User: The target is the addiction module toxin RelE, from unclassified Candidatus Omnitrophota.

Target sequence: MYEVILEPRAERELDKVQGDIFPKIDKAILALSKNPRPFGVKKLDEKLHRFRVQDWRVIYAILDKEAKILILRIVRRNEKTYKEL

Starting nanobody, numbered sequentially along the chain: QVQLVESVGGLVQPGDSLRLSCAASGPTFDDLDMAWFRQVPGKEREFVSHISSYGATLYADSVEGRFTISRDSAKRTVYLQMNTLAPEDTAAYYCAATPKKNYTFPSGKGWDSWGQGTLVTVSS

The two are predicted to dock like this:
């Protein structure tokens, strides 16, 4: 089971999430602790991954040796993202 | 500051059921993420189950399908229904809570408040 850590920016971004999407994002992040690479995840580079919850994207790093996941960003598709990738 | 009080545990037979409760004092029960952990003496504490403030649940593989976590906002209480108990489930059970989003289940880090623990013994 992986330890999942909200990095400060992702924590602030999660605090801004409103409405019924929040429980869905919460559940999806909880599930990462048991499965760091869920079906449909996109690998962005060596450690970075992205999954979607409806309009929202969760960007995270997997540290397999430490059994840790760092949640880096939680962004909506229609908003400006850090990198607009 | 939240105080947590677990129900009395018990001594049961293999295959029995037992329900634990964890009552939370304080003004913000609906903001709390809550979890159950367990510990066998001489071993590391292990994650059992989690329920978020929004009702999302997570279970350790060893208990999934047998244990059910739930919450009751009116009673400010989280429950752990333990079915099909086996000797391997013998441990001290602890409830934990935090008002912050916390996903650090294996380590038990980031949990602000802990109960004193309650012993569940399943005879072998």
């Amino acid at each position: 089971m992986y330890e999942v850590i909200l990095e400060p920016r992702a924590e602030r971004e999660l605090d801004k999430v409103q409405g019924d999407i929040f429980p869905k994002i919460d559940k999806a992040i909880l599930a990462l602790s048991k499965n760091p690479r869920p079906f449909g995840v996109k690998k962005l580079d060596e450690k970075l991954h992205r999954f979607r919850v409806q309009d929202w994207r969760v960007i995270y790093a997997i540290l397999d040796k430490e059994a840790k996941i760092l949640i880096l960003r939680i962004v909506r598709r229609n908003e400006k993202t850090y990198k607009e990738l | 500051q939240v105080q947590l009080v677990e129900s009395v545990g018990g001594l049961v037979q293999p295959g029995d059921s037992l329900r634990l409760s964890c009552a939370a004092s304080g003004p913000t029960f609906d903001d709390l993420d809550m979890a159950w952990f367990r510990q066998v003496p001489g071993k590391e504490r292990e994650f059992v189950s989690h329920i978020s403030s929004y009702g999302a649940t997570l279970y350790a593989d060893s208990v999934e399908g047998r244990f059910t976590i739930s919450r009751d906002s009116a009673k400010r209480t989280v429950y752990l229904q333990m079915n099909t108990l086996a000797p391997e489930d013998t441990a001290a059970y602890y409830c934990a809570a935090t008002p912050k989003k916390n996903y650090t289940f294996p380590s038990g880090k980031g949990w602000d408040s802990w109960g004193q623990g309650t012993l569940v013994t399943v005879s072998s």

Model: Every structure and effect on binding here is a model's prediction, presumably a reasonable guess but not a measurement.

User: The first step changes the binder's tyrosine 54 to glutamine and phenylalanine 105 to leucine. In CDR2, Tyr54 rests on the target's Phe22 and Pro23, while Phe105 in CDR3 meets its Leu30. What happens?

Model: Computed binding goes up, and both mutations are kept. Gln54 retains the old contacts and reaches the target's Asp26, while Leu105 shifts to its Met1. A flexible amide may suit that partly polar spot, but neither mutation can take the credit alone.

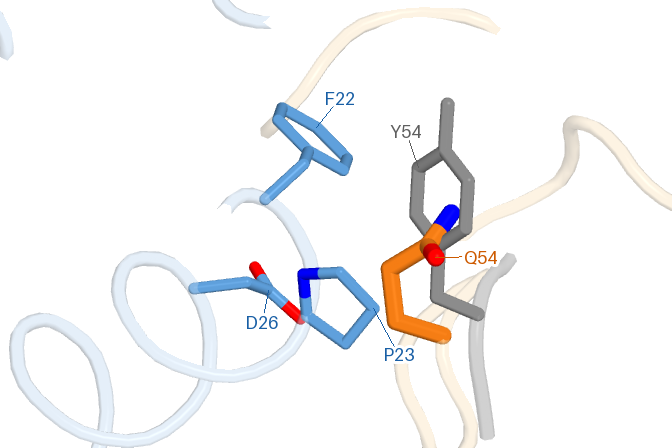
Tyrosine 54 to glutamine, with the old side chain gray, the new one orange and the target's Phe22, Pro23 and Asp26 blue. Throughout, dashed lines are the polar contacts of just the one model drawn; a bond that most other predictions lack is treated as absent in the text.

User: What about glutamine 54 to aspartate with leucine 58 to valine? Gln54 has the contacts just described, and Leu58 in CDR2 touches the target's Leu30 and Lys34.

Model: The pair is strongly disfavored by the calculation and is dropped. No reliable complex emerges. Aspartate might repel the target's Asp26, or valine might be too short to reach its partners.

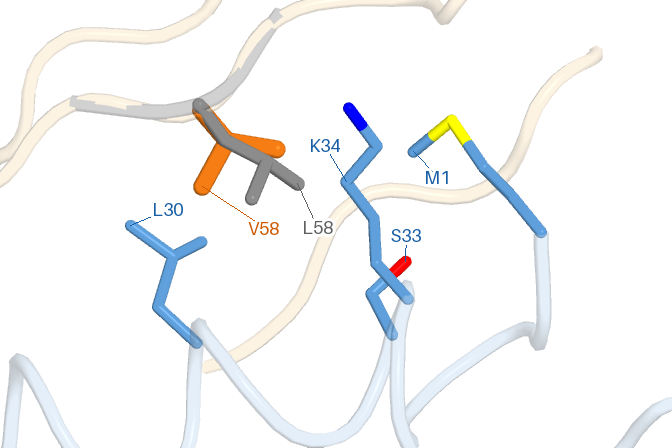
Leucine 58 to valine, overlaid on the earlier pose, with the target's Met1, Leu30, Ser33 and Lys34.

User: In CDR3, take lysine 101 to isoleucine and tyrosine 103 to leucine. Lys101 lies against the target's Leu14 and Phe22 and forms a salt bridge with Asp26. Tyr103 contacts the target's Val4, Leu6, Ile29 and Leu30, hydrogen-bonds to Asp26 and pairs backbones with Val4.

Model: The predicted effect is strongly negative, so neither is kept. The model cannot place this binder confidently. Neither new side chain can bond to Asp26, a possible cause.

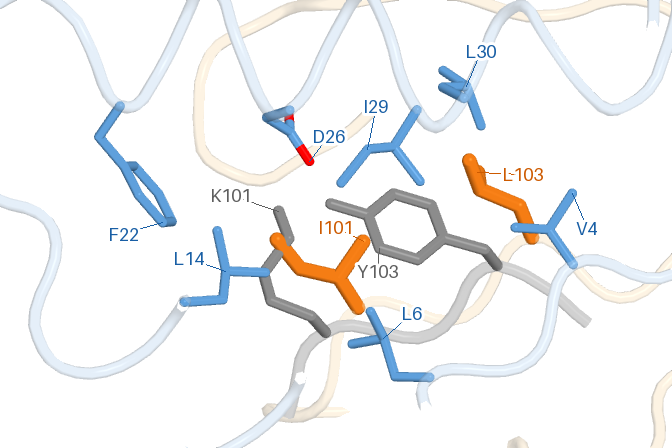
Lysine 101 to isoleucine and tyrosine 103 to leucine, overlaid on the earlier pose, around the target's Val4, Leu14, Phe22, Asp26 and Leu30.

User: And serine 52 to asparagine? This CDR2 serine also hydrogen-bonds to the target's Asp26.

Model: Computed binding goes down sharply, and serine stays. Asn52 still makes the hydrogen bond, but the binder's Gln54 loses touch with Asp26. The larger amide may crowd a spot sized for a hydroxyl.

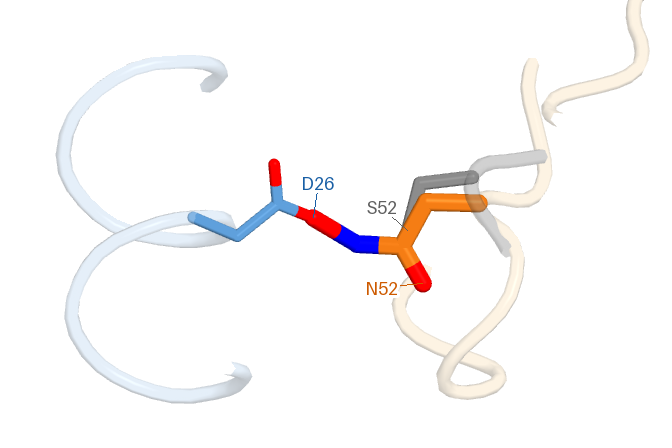
Serine 52 to asparagine, beside the target's Asp26.

User: Suppose we change tyrosine 103 to histidine, where the tyrosine spans the target's hydrophobic patch and bonds to Asp26.

Model: The calculation strongly disfavors it, so tyrosine remains. The pose is too uncertain to read contacts from. Histidine is shorter and more polar, and probably cannot both cover the patch and reach the acid.

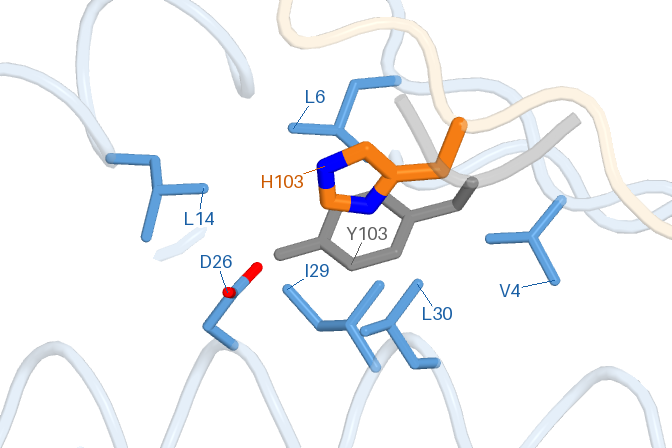
Tyrosine 103 to histidine, with the target's Val4, Leu6, Leu14, Asp26, Ile29 and Leu30.

User: Then tyrosine 103 to leucine by itself, replacing those same contacts?

Model: Again the predicted effect is strongly negative, and the mutation is discarded. No dependable pose results. Hydrophobic character alone seems insufficient, as leucine lacks both the broad ring and the hydroxyl.

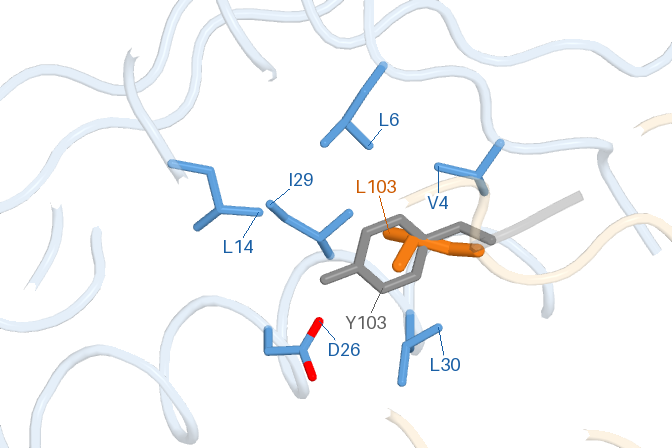
Tyrosine 103 to leucine, among the target's Val4, Leu6, Leu14, Asp26, Ile29 and Leu30.

User: How does leucine 58 to phenylalanine fare? The leucine sits against the target's Leu30 and Lys34.

Model: Computed binding goes down, so it is not adopted. Phe58 keeps both partners, but the binder's Gln54 and Ala56 lose the target's Asp26 and Lys27, respectively. The bulky ring may nudge CDR2 away from the helix.

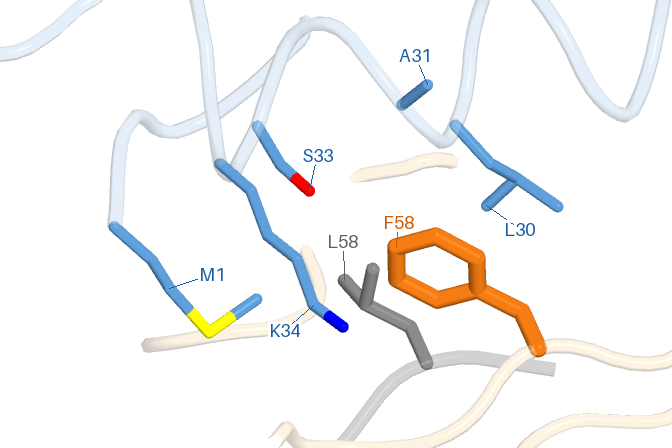
Leucine 58 to phenylalanine, near the target's Met1, Leu30, Ala31, Ser33 and Lys34.

User: And leucine 58 to isoleucine, at that same spot by the target's Leu30 and Lys34?

Model: This is favored by the calculation and becomes the best design so far. Ile58 holds both contacts and adds the target's Met1. The size is unchanged, so the different branching probably gives a better fit.

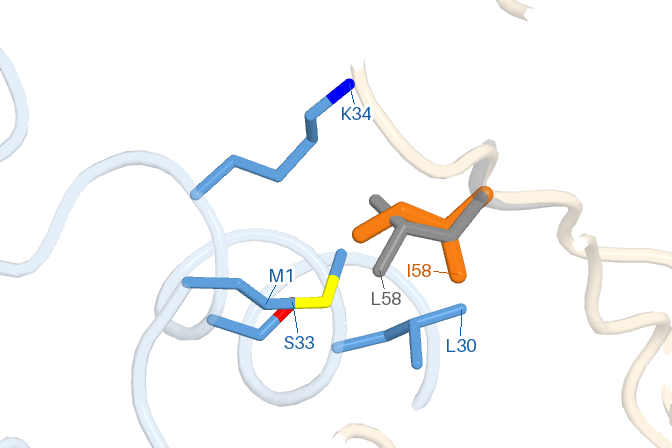
Leucine 58 to isoleucine, near the target's Met1, Leu30, Ser33 and Lys34.

User: What does alanine 56 to methionine do? This CDR2 alanine touches the target's Lys27.

Model: Computed binding goes down steeply, and alanine is retained. Met56 still touches Lys27, so the contacts do not explain the loss. There may be little room for a long side chain.

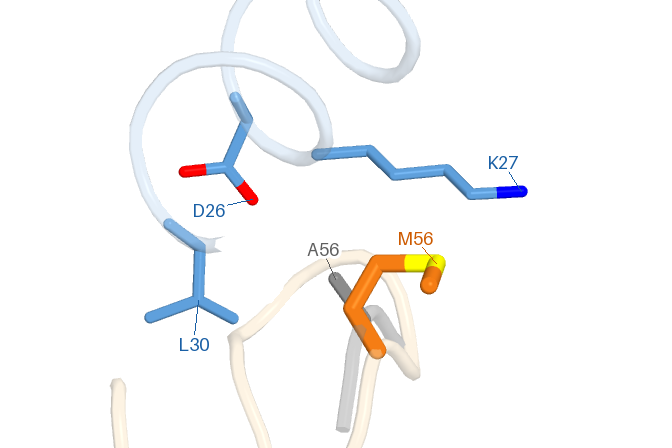
Alanine 56 to methionine, with the target's Asp26, Lys27 and Leu30.

User: Next door is threonine 57 to leucine. The threonine only grazes the target's Leu30.

Model: The predicted effect is about neutral, and Thr57 stays. Leucine makes equally little contact, so the extra hydrophobic surface presumably has nothing to bury itself against.

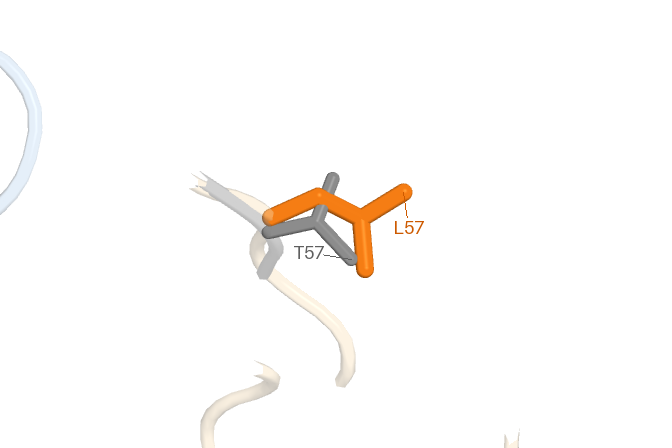
Threonine 57 to leucine, with no target residue close enough to draw.

User: Consider lysine 101 to isoleucine alone. The lysine lies along the target's Leu14 and Phe22 and pairs with Asp26.

Model: It is heavily disfavored by the calculation and set aside. The model finds no convincing placement. Lysine probably does two jobs, its carbon chain covering hydrophobic residues and its charged tip meeting the acid, and isoleucine cannot do the second.

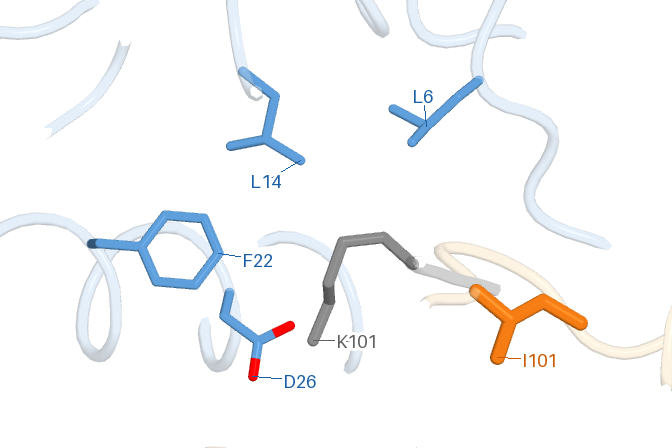
Lysine 101 to isoleucine, overlaid on the earlier pose, with the target's Leu6, Leu14, Phe22 and Asp26.

User: What about glutamine 54 to methionine with serine 107 to histidine? Gln54 touches the target's Phe22, Pro23 and Asp26. Ser107 in CDR3 hydrogen-bonds to its Glu3 through both backbone and side chain.

Model: The predicted effect is negative, and both are left out. Met54 loses Asp26, and His107 merely leans on Glu3, although the binder's Tyr103 gains a backbone bond with the target's Val4. The lost polar contacts may outweigh that, but the blame cannot be divided.

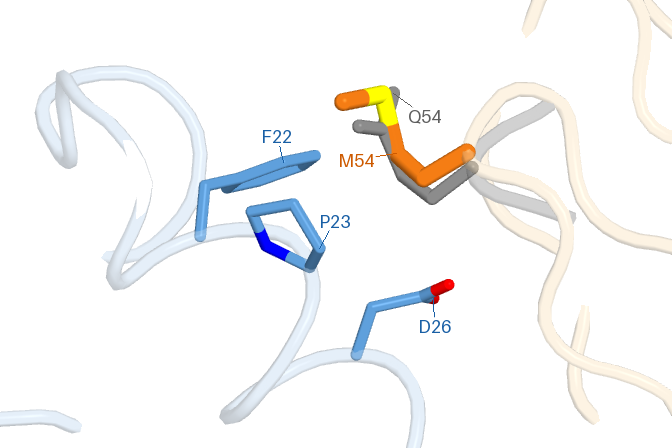
Glutamine 54 to methionine, beside the target's Phe22, Pro23 and Asp26.

User: Now take lysine 101 to tyrosine with proline 106 to tryptophan. Lys101 has its salt bridge and hydrophobic contacts, and Pro106 in CDR3 covers the target's Met1, Tyr2 and Glu3.

Model: Computed binding goes down a long way, so the pair is dropped. Tyr101 touches the target's Leu6, Leu14 and Phe22 and hydrogen-bonds to Asp15 and the backbones of Glu11 and Asp15, but the salt bridge is gone. Trp106 loses the target's Tyr2. The binder's Thr104 also loses the target's Ile5 and its backbone bond with Val4, and Ser107 loses its backbone bond to Glu3. Either the missing charge or a displaced loop could be responsible.

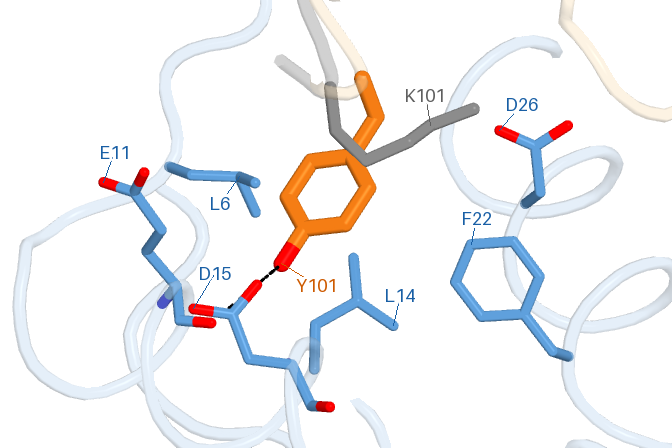
Lysine 101 to tyrosine, with the target's Leu6, Glu11, Leu14, Asp15, Phe22 and Asp26.

User: And lysine 101 to asparagine with threonine 104 to histidine? Lys101 meets the target's Leu14, Phe22 and Asp26. Thr104 touches its Glu3 and Ile5 and pairs backbones with Val4.

Model: The calculation strongly disfavors these, and neither carries forward. Asn101 keeps Leu14 and bonds to the target's Asp15, but gives up Phe22 and Asp26. His104 loses only Glu3. The missing salt bridge fits the other results at 101, though histidine may contribute.

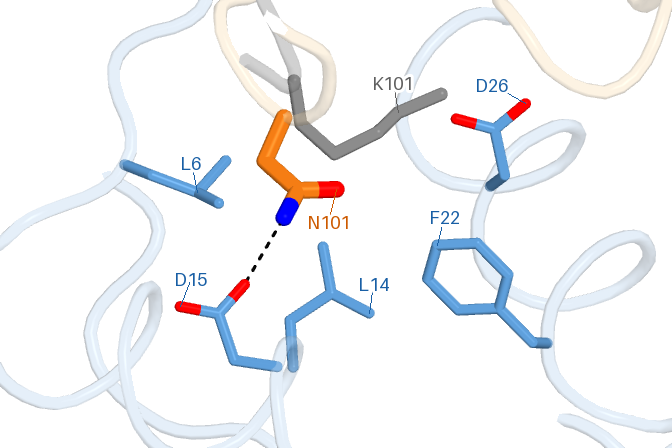
Lysine 101 to asparagine, with the target's Leu6, Leu14, Asp15, Phe22 and Asp26.

User: What happens with tryptophan 111 to phenylalanine? This CDR3 residue has no lasting contact with the target.

Model: The predicted effect is positive, giving a new best design so far. Phe111 also stays clear of the target, but other contacts shift. The binder's Tyr103 reaches the target's Leu14, Thr104 adds a hydrogen bond to the Val4 backbone, and the Leu105 backbone bonds to Glu3. Meanwhile, Ile58 loses the target's Met1 and Thr104 its Ile5. The smaller ring may let CDR3 settle better against the target's strand.

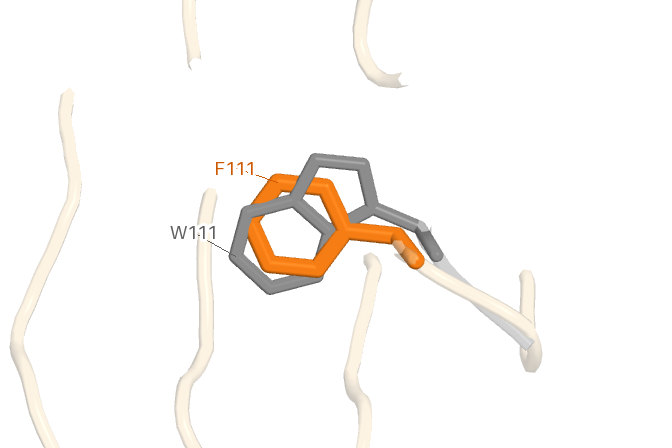
Tryptophan 111 to phenylalanine, with no target residue near enough to show.

User: On this background, what about tyrosine 103 to histidine? Tyr103 now touches the target's Val4, Leu6, Leu14, Ile29 and Leu30, and both touches and hydrogen-bonds to Asp26.

Model: Computed binding goes down sharply, and tyrosine stays. His103 just brushes Val4. The binder's Thr104 gains a hydrogen bond to the target's Glu3 but loses its bonds to Val4, and Leu105 loses its bond to Glu3. The tyrosine appears to anchor the surrounding loop.

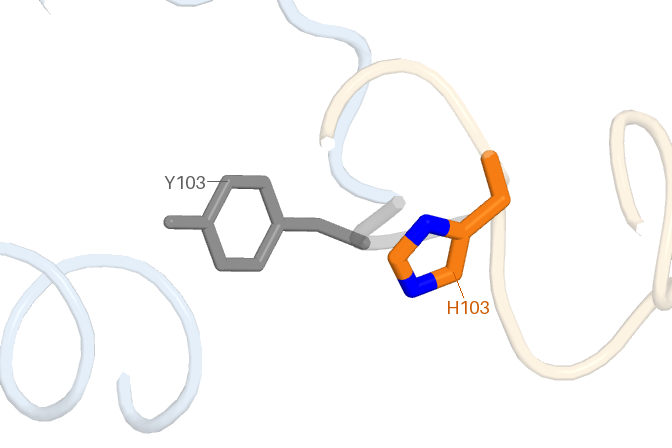
Tyrosine 103 to histidine, with the old binder overlaid on the new pose and no target residue close enough to draw.

User: Which design is best overall, and what does this target want?

Model: The best carries tyrosine 54 to glutamine, leucine 58 to isoleucine, phenylalanine 105 to leucine and tryptophan 111 to phenylalanine. Its computed binding is far above the start's, with a confidently modelled interface.

Final sequence: QVQLVESVGGLVQPGDSLRLSCAASGPTFDDLDMAWFRQVPGKEREFVSHISSQGATIYADSVEGRFTISRDSAKRTVYLQMNTLAPEDTAAYYCAATPKKNYTLPSGKGFDSWGQGTLVTVSS

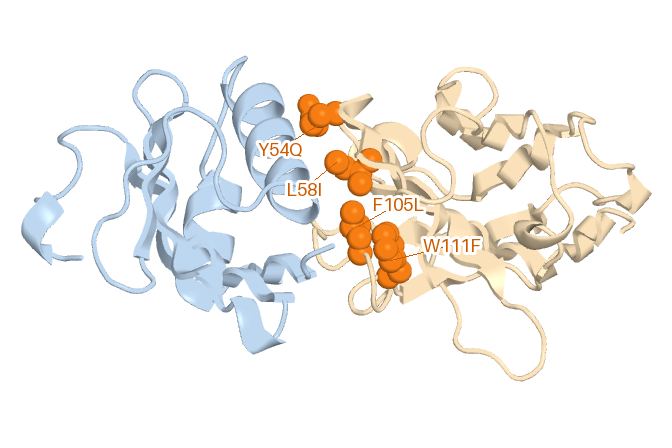
The final complex, with the target pale blue, the binder pale orange and side chains that differ from the start as orange spheres.

The predictions favor surrounding the target's Asp26 with the binder's small Ser52, long, charged Lys101 and aromatic Tyr103, the last two also covering neighboring hydrophobic residues. Binder residues 104 to 107 follow the target's N-terminal stretch, hydrogen-bonding to Glu3 and Val4, apparently helped by phenylalanine behind the interface at 111.

In CDR2, they favor small alanine at 56, isoleucine at 58 and, less certainly, glutamine at 54, while leucine at 57 makes no real difference. The framework's Asp61 and Glu64 form salt bridges with the target's Lys34, though neither is varied here. The calculation argues against extra bulk at 52, 56 or 58, removing the charge at 101, and shortening the tyrosine at 103.